The binder covered a surface of a Rieske domain-containing protein, from an unclassified member of candidate division Zixibacteria, made mostly of loops. A stretch of leucine, methionine, proline and valine side chains formed a hydrophobic patch, with histidines and glutamates nearby.

Target sequence: MADYKVAKLGEVPPGKTKIVTAGKKELVLCNIEGVYYCIDNVCTHDEGPLGEGVLEGDVIECPRHGAQFKVTTGEVVLMPAVVPIATYPVRLQGDQITVTLEG

Starting minibinder, 74 residues: NRREGESEEEYERRIRFLKFLTEFFTPIIEEIIERVARRFGLSERGIRLLRRALYEINGEILERLYDRIYDLLQ

Predicted structure:
Amino acid sequence: MADYKVAKLGEVPPGKTKIVTAGKKELVLCNIEGVYYCIDNVCTHDEGPLGEGVLEGDVIECPRHGAQFKVTTGEVVLMPAVVPIATYPVRLQGDQITVTLEG
Amino acid sequence: NRREGESEEEYERRIRFLKFLTEFFTPIIEEIIERVARRFGLSERGIRLLRRALYEINGEILERLYDRIYDLLQ
């Protein structure tokens, strides 16, 4: 279990996402009405870059074939993805946004 | 997504089935989108809406198919 500082408050406005790095992983930090969520940047369908997709509400759409996921739970909303996307705990400490990875 | 009451083994079997068929149908669906878009002169927005509709319908069909043949896959 390791904690990574991935962004500061203000870097990701509400309704927006940012591709961030935590260790060897690329992740997507999402701001939904002031609450932060973090998911893998790799779509489970074809490894498309989710962070380049559109976030509408709590659903992100992969730019390749339009697979959709809830960023809050990782659940698949729309095929062709079938496997949920991994999510990662996000913590705020002052103005620092920290993501926790297992292993 | 795991269904209510579905064991881990049942979930993994269903996901394996859905992944296999989705990978099979995806190139067919994209070909349909390309041909329809060309034939009817769809805008980029129209193509996006068509793609969403086709994947939604495909997903519903594959889930129902799994349920219909569940006993055969045991």

Both binder helices met this patch. From helix 1, Ile15, Leu18 and Lys19 gathered around target Val82, and Thr22 touched target Pro80. From helix 2, Tyr55 lay against target Met79 and Pro80. All structures and binding changes were computed predictions, not laboratory measurements. Every mutation was made in the binder and judged against the running best, initially the starting design.

## Trial 1

Together, R51M, Y55R and E56L were predicted to impair binding severely. In helix 2, Arg51 had touched target His65, Tyr55 had covered target Met79 and Pro80, and Glu56 had grazed target Leu78. The variant could not be placed reliably. A charge facing the hydrophobic patch was one plausible cause.

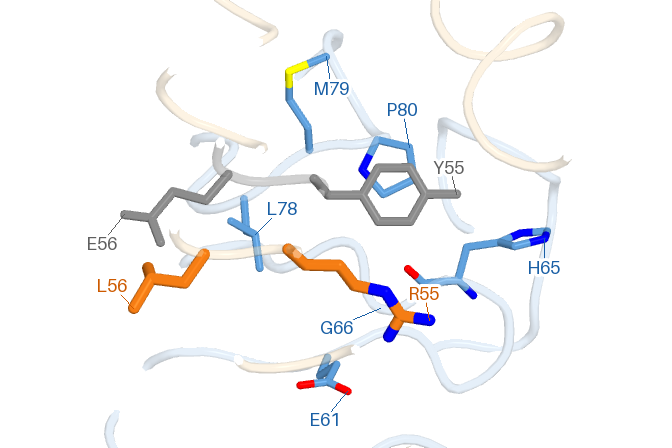
Y55R and E56L, with old side chains gray, new ones orange, and target residues, including Leu78, Met79 and Pro80, blue. Only one of the repeated predictions is pictured each time, with dashes for its possible hydrogen bonds; the text follows the consensus of the predictions, so the two can differ.

## Trial 2

E12R, I15T and R35E, all in helix 1, left predicted binding about the same and were not kept. Neither charge reversal involved a steady target contact. The smaller, more polar Thr15 only brushed target Val82 and Val83, suggesting that isoleucine's closer fit was dispensable.

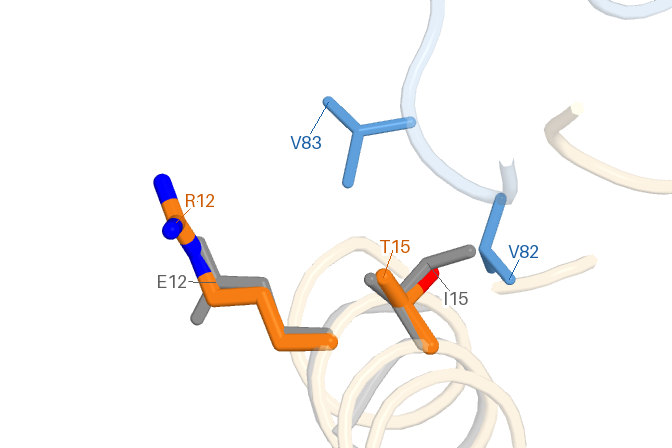
I15T and E12R, shown with target Val82 and Val83.

## Trial 3

R52N was computed to be neutral and was set aside. Asparagine kept this helix 2 position against target Leu78 but lost the salt bridge to target Glu61, which apparently contributed little.

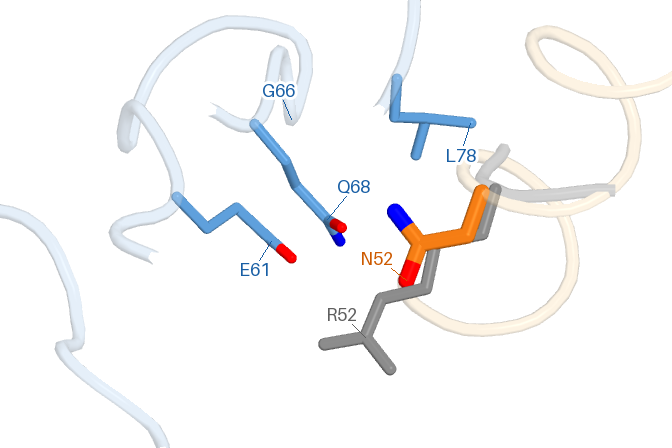
R52N with target Glu61 and Leu78.

## Trial 4

N1L, I15V and R51A brought a large predicted loss. Binder Asn1, in the opening loop, had touched target Glu75 and hydrogen-bonded to the Val76 backbone, while Ile15 and Arg51 had met target Val82 and His65, respectively. No dependable binding arrangement emerged, and the mutations' effects could not be separated.

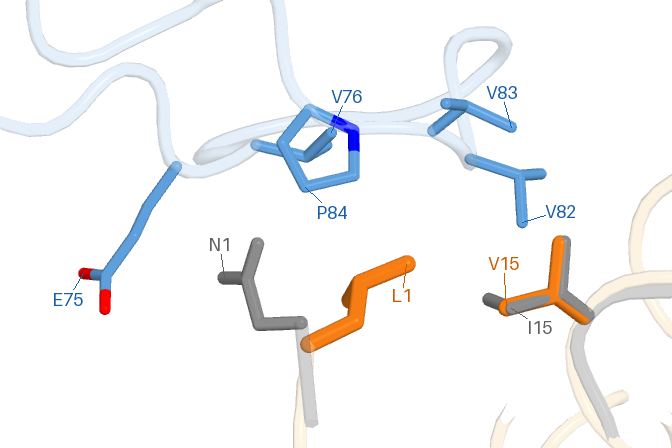
N1L and I15V laid onto the earlier design's pose, with target Glu75, Val76 and Val82.

## Trial 5

With L18F and N58E, predicted binding hardly changed, and the starting design remained the running best. Phe18 touched target Met79 and Val82 as leucine had, suggesting room for a larger hydrophobic group. In helix 2, Glu58 and Leu62 newly reached Met79, while binder Thr22 traded target Pro80 for Met79.

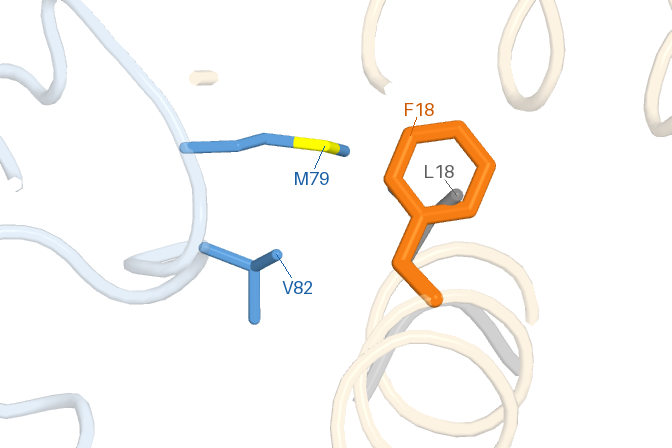
L18F with target Met79 and Val82.

## Trial 6

T22S and N58L were predicted to improve binding, and the variant became the running best. Where threonine had rested against target Pro80, Ser22, smaller by a methyl group, hydrogen-bonded to its backbone. Leu58 reached target Met79, unlike the original asparagine, as did binder Leu62, although Lys19 left target Val82 and Val83. The hydrogen bond, the nonpolar cover for methionine, or both could have produced the gain.

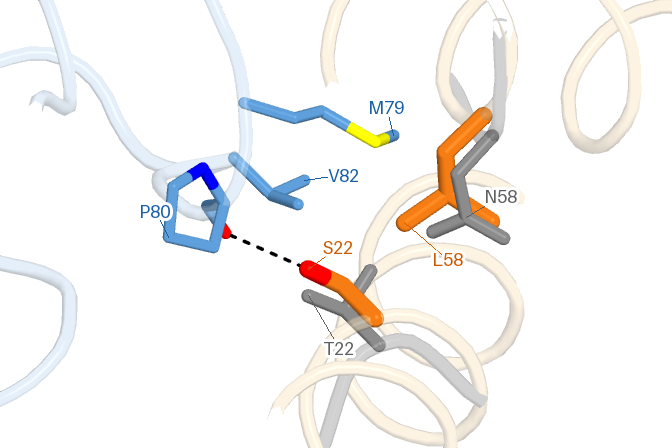
T22S and N58L with target Met79, Pro80 and Val82.

## Trial 7

The pair R48G and L62F was computed to be unfavorable. Gly48 lost arginine's salt bridge to target Glu61 and may have loosened helix 2, since glycine supports helices poorly. Phe62 still touched target Met79, but binder Leu58 no longer did. Binder Thr26 gained a contact with target His45, evidently without compensating.

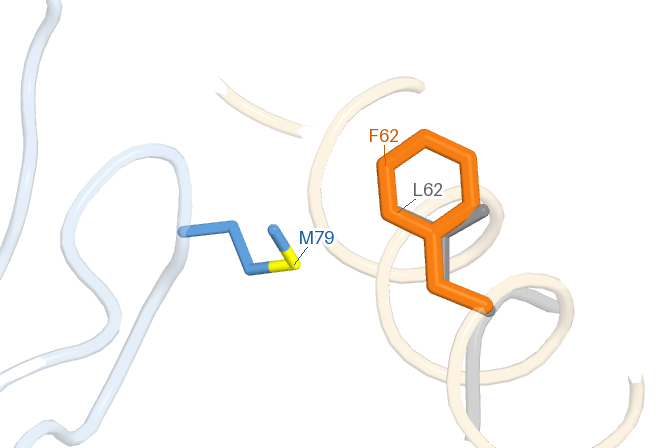
L62F with target Met79.

## Trial 8

The variant carrying Y11T, S22R and Y55T was predicted to bind far more weakly. Its position on the target was uncertain. Tyr11, in helix 1, had only skimmed target Pro84, so suspicion fell on the other mutations: arginine may not have fitted serine's place beside target Pro80, and threonine lacked the ring that had spanned target Leu78, Met79 and Pro80.

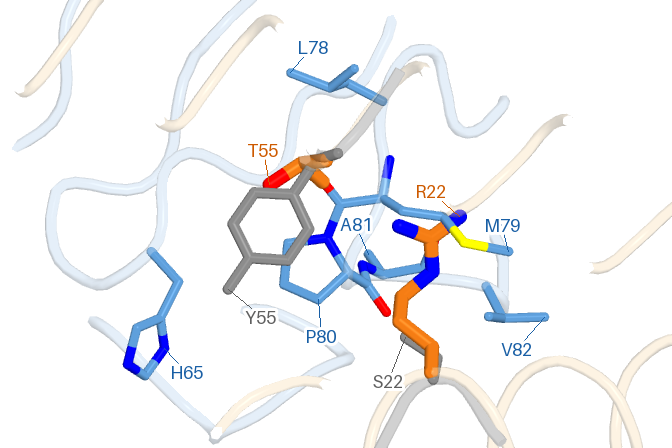
Y55T and S22R laid onto the earlier design's pose, with target Leu78, Met79 and Pro80.

## Trial 9

E56R made no appreciable difference to predicted binding and was dropped. Arginine lay against target Leu78, which glutamate had only grazed, so this binder position seemed to accept either charge.

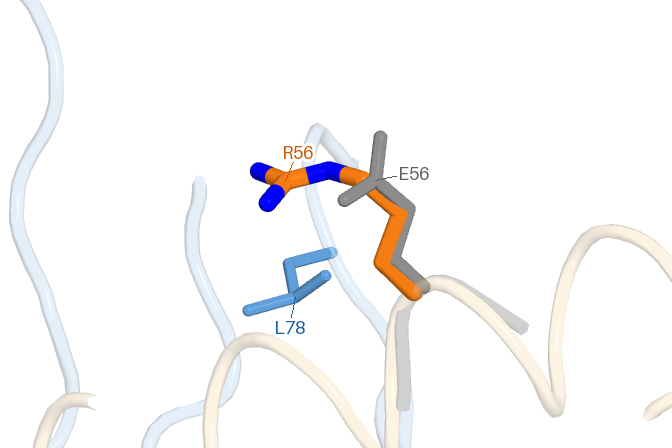
E56R with target Leu78.

## Trial 10

N1H, S22M and R51L were predicted to diminish binding sharply. They replaced the binder residues hydrogen-bonded to the target backbone at Val76 and Pro80, along with a partner of target His65. No trustworthy complex resulted. Like arginine, methionine may have been too long for position 22, though the other mutations could also have been responsible.

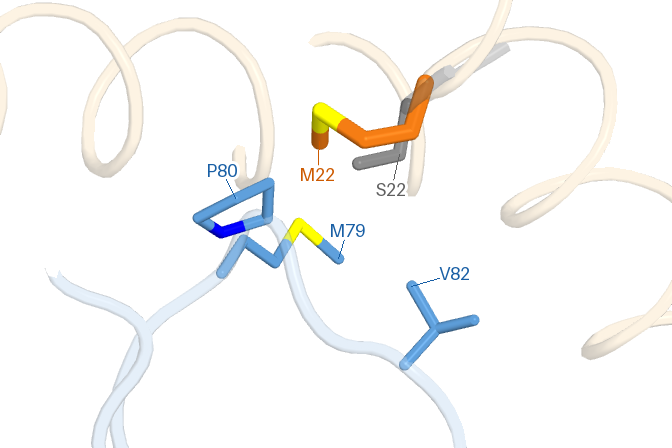
S22M with target Met79, Pro80 and Val82.

## Trial 11

Y55W was predicted to boost binding and joined T22S and N58L in the running best. Tryptophan lay across target Leu78, Met79 and Pro80 as tyrosine had, and its larger ring system probably covered them more fully. Binder Ser22 settled against Pro80 and Thr26 against target His45, while Leu58 lost its contact with Met79.

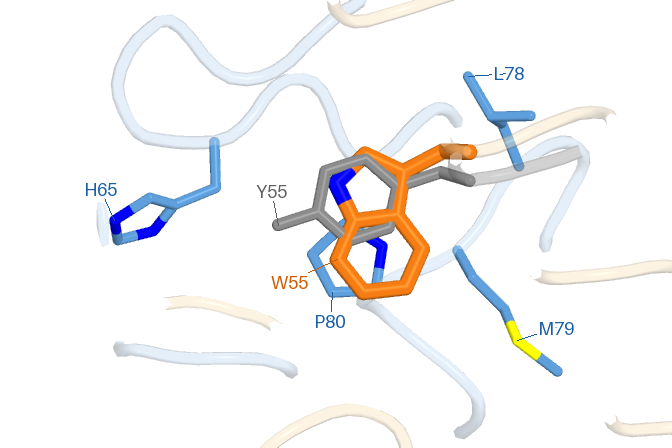
Y55W with target His65, Leu78, Met79 and Pro80.

## Trial 12

Combining Y11R with W55Y gave a predicted loss. Arg11, like tyrosine before it, scarcely reached target Pro84. Tyr55 kept tryptophan's partners, but binder Ser22 sat less snugly on target Pro80, even as Lys19 regained target Val83 and Leu58 regained target Met79. The smaller ring seemed the likelier cause.

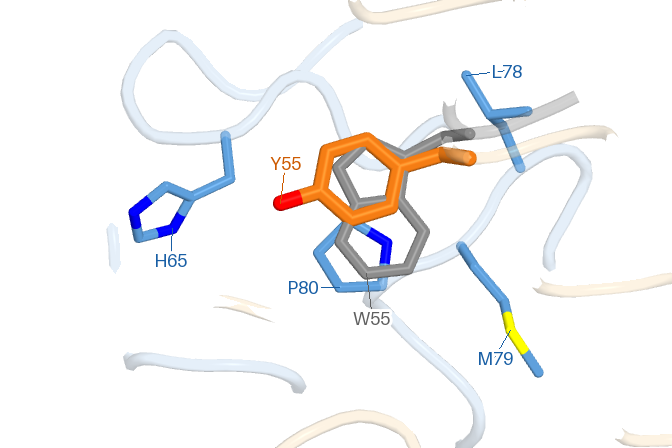
W55Y with target His65, Leu78, Met79 and Pro80.

## Trial 13

L18R, E30D and E56Q were predicted to impair binding. Arg18 still touched target Met79 and Val82, Asp30 in helix 1 hydrogen-bonded to target His65 where glutamate had rested against it, and Gln56 stayed on target Leu78. The contacts alone did not explain the loss, though placing arginine's charge against nonpolar side chains may have been costly.

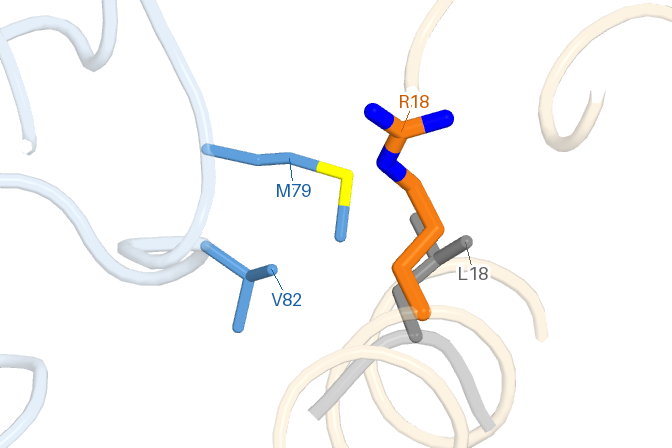
L18R with target Met79 and Val82.

## Trial 14

T26M, V36I and W55Y were computed to be strongly unfavorable. In helix 1, Thr26 had touched target His45 and His65 and hydrogen-bonded to His45. Methionine, lacking a hydroxyl, kept only His65. Position 36 made no steady contact either way, and with Tyr55 the fit of Ser22 on target Pro80 loosened again. Losing His45 plausibly deepened the loss beyond that of trial 12.

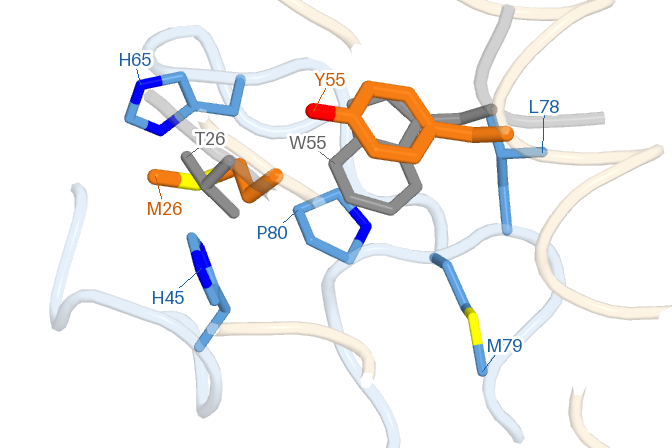
W55Y and T26M with target His45, His65, Met79 and Pro80.

## Trial 15

K19V left predicted binding essentially unchanged and was not adopted here. Valine touched target Val82 as lysine had, suggesting that the contact needed no charge.

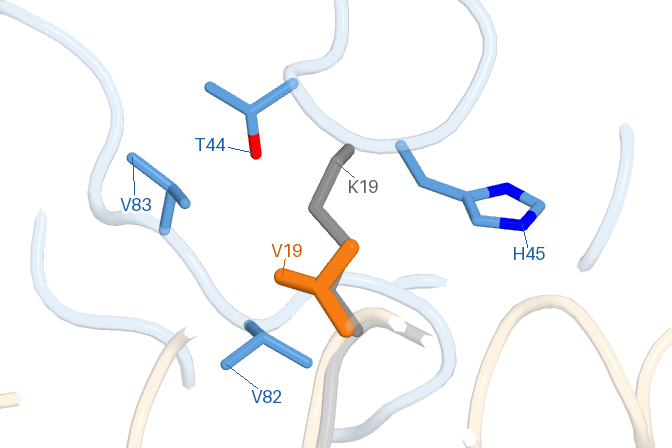
K19V with target His45, Val82 and Val83.

## Trial 16

With Y11R, K19V and D67E, the binder was predicted to bind more tightly, and all three entered the running best. Arg11 still only grazed target Pro84, Val19 stayed on target Val82, and position 67 in helix 2 had no steady target contact before or after. These contacts left the gain unexplained, and K19V alone had been neutral.

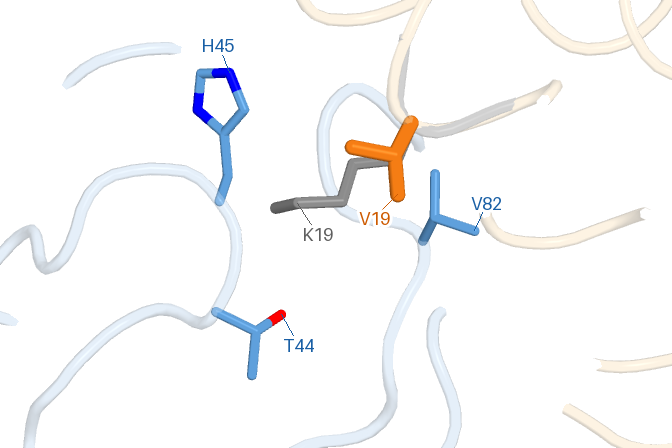
K19V with target Thr44, His45 and Val82.

## Trial 17

S22A and E30F produced a large predicted loss. Without serine's hydroxyl, Ala22 lost the hydrogen bond to target Pro80 and only brushed the surface, while Phe30 hardly met target His65. Binder Asn1 also released target Glu75 and Val76, and Leu18 left target Met79, although Arg51 gained a salt bridge to target Glu61. Either mutation could have unsettled the interface.

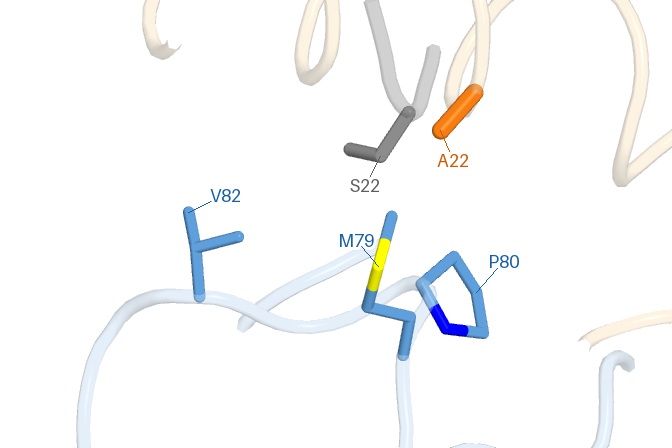
S22A with target Met79, Pro80 and Val82.

## Trial 18

W55Y alone was predicted to diminish binding. Tyrosine again reached target Leu78, Met79 and Pro80, and binder Leu58 returned to Met79. However, binder Ser22 lost its close fit on Pro80, Glu63 left Met79, and Arg48 lost a salt bridge to target Glu56. This isolated reversal suggested that tryptophan also helped seat the surrounding interface.

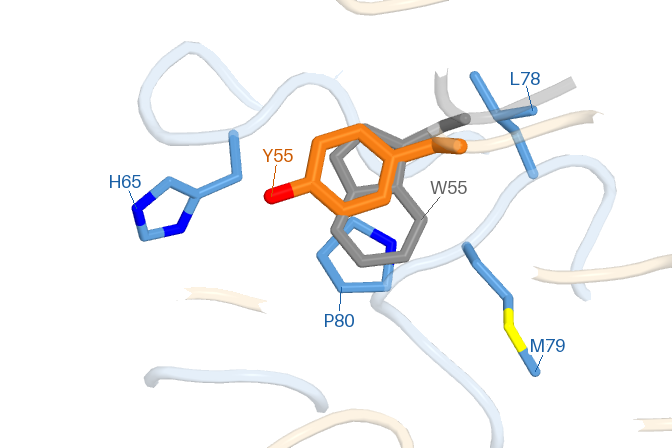
W55Y with target His65, Leu78, Met79 and Pro80.

## Trial 19

R52K was computed to be neutral and was not kept. Lysine stayed against target Leu78 but lost the salt bridges to target Glu56 and Glu61. As with asparagine, these ion pairs appeared dispensable.

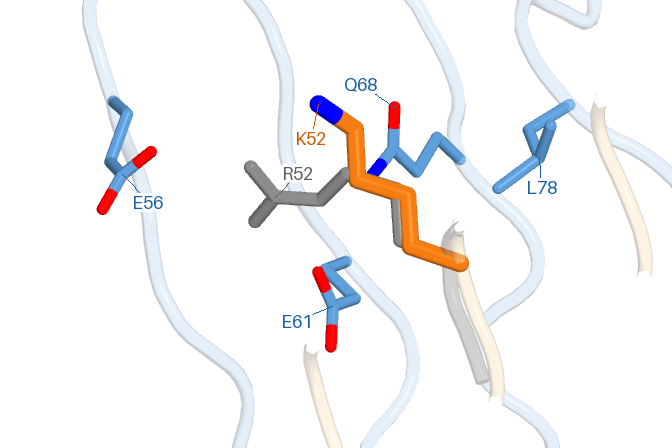
R52K with target Glu56, Glu61 and Leu78.

## The overall best and its lessons

The overall best came from trial 16 and carried Y11R, K19V, T22S, Y55W, N58L and D67E. It was predicted to bind far more tightly than the starting design, with a confidently modelled interface.

Final sequence: NRREGESEEERERRIRFLVFLSEFFTPIIEEIIERVARRFGLSERGIRLLRRALWEILGEILERLYERIYDLLQ

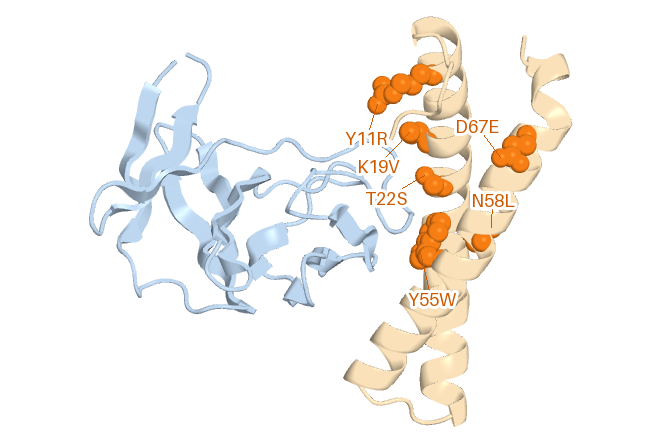
The whole final complex, with the target pale blue, the binder pale orange, and side chains that differ from the start as orange spheres.

Above all, the predictions favored a broad aromatic side chain at binder position 55, tryptophan over tyrosine, across target Leu78, Met79 and Pro80. They also appeared to favor small hydroxyl-bearing residues, Ser22 for the target's Pro80 backbone and Thr26 for its His45, and a hydrophobic residue at position 18 for its Met79 and Val82, although that evidence came from combined mutations. Binder positions 19, 52 and 56 tolerated single substitutions.

Binder Asn1, Glu30 and Arg51 seemed worth retaining, since every combination that replaced one gave a predicted loss. With the same caution about combined mutations, the predictions favored avoiding arginine at 18, arginine or threonine at 55, long side chains at 22, and removal of the hydroxyl at 22 or 26.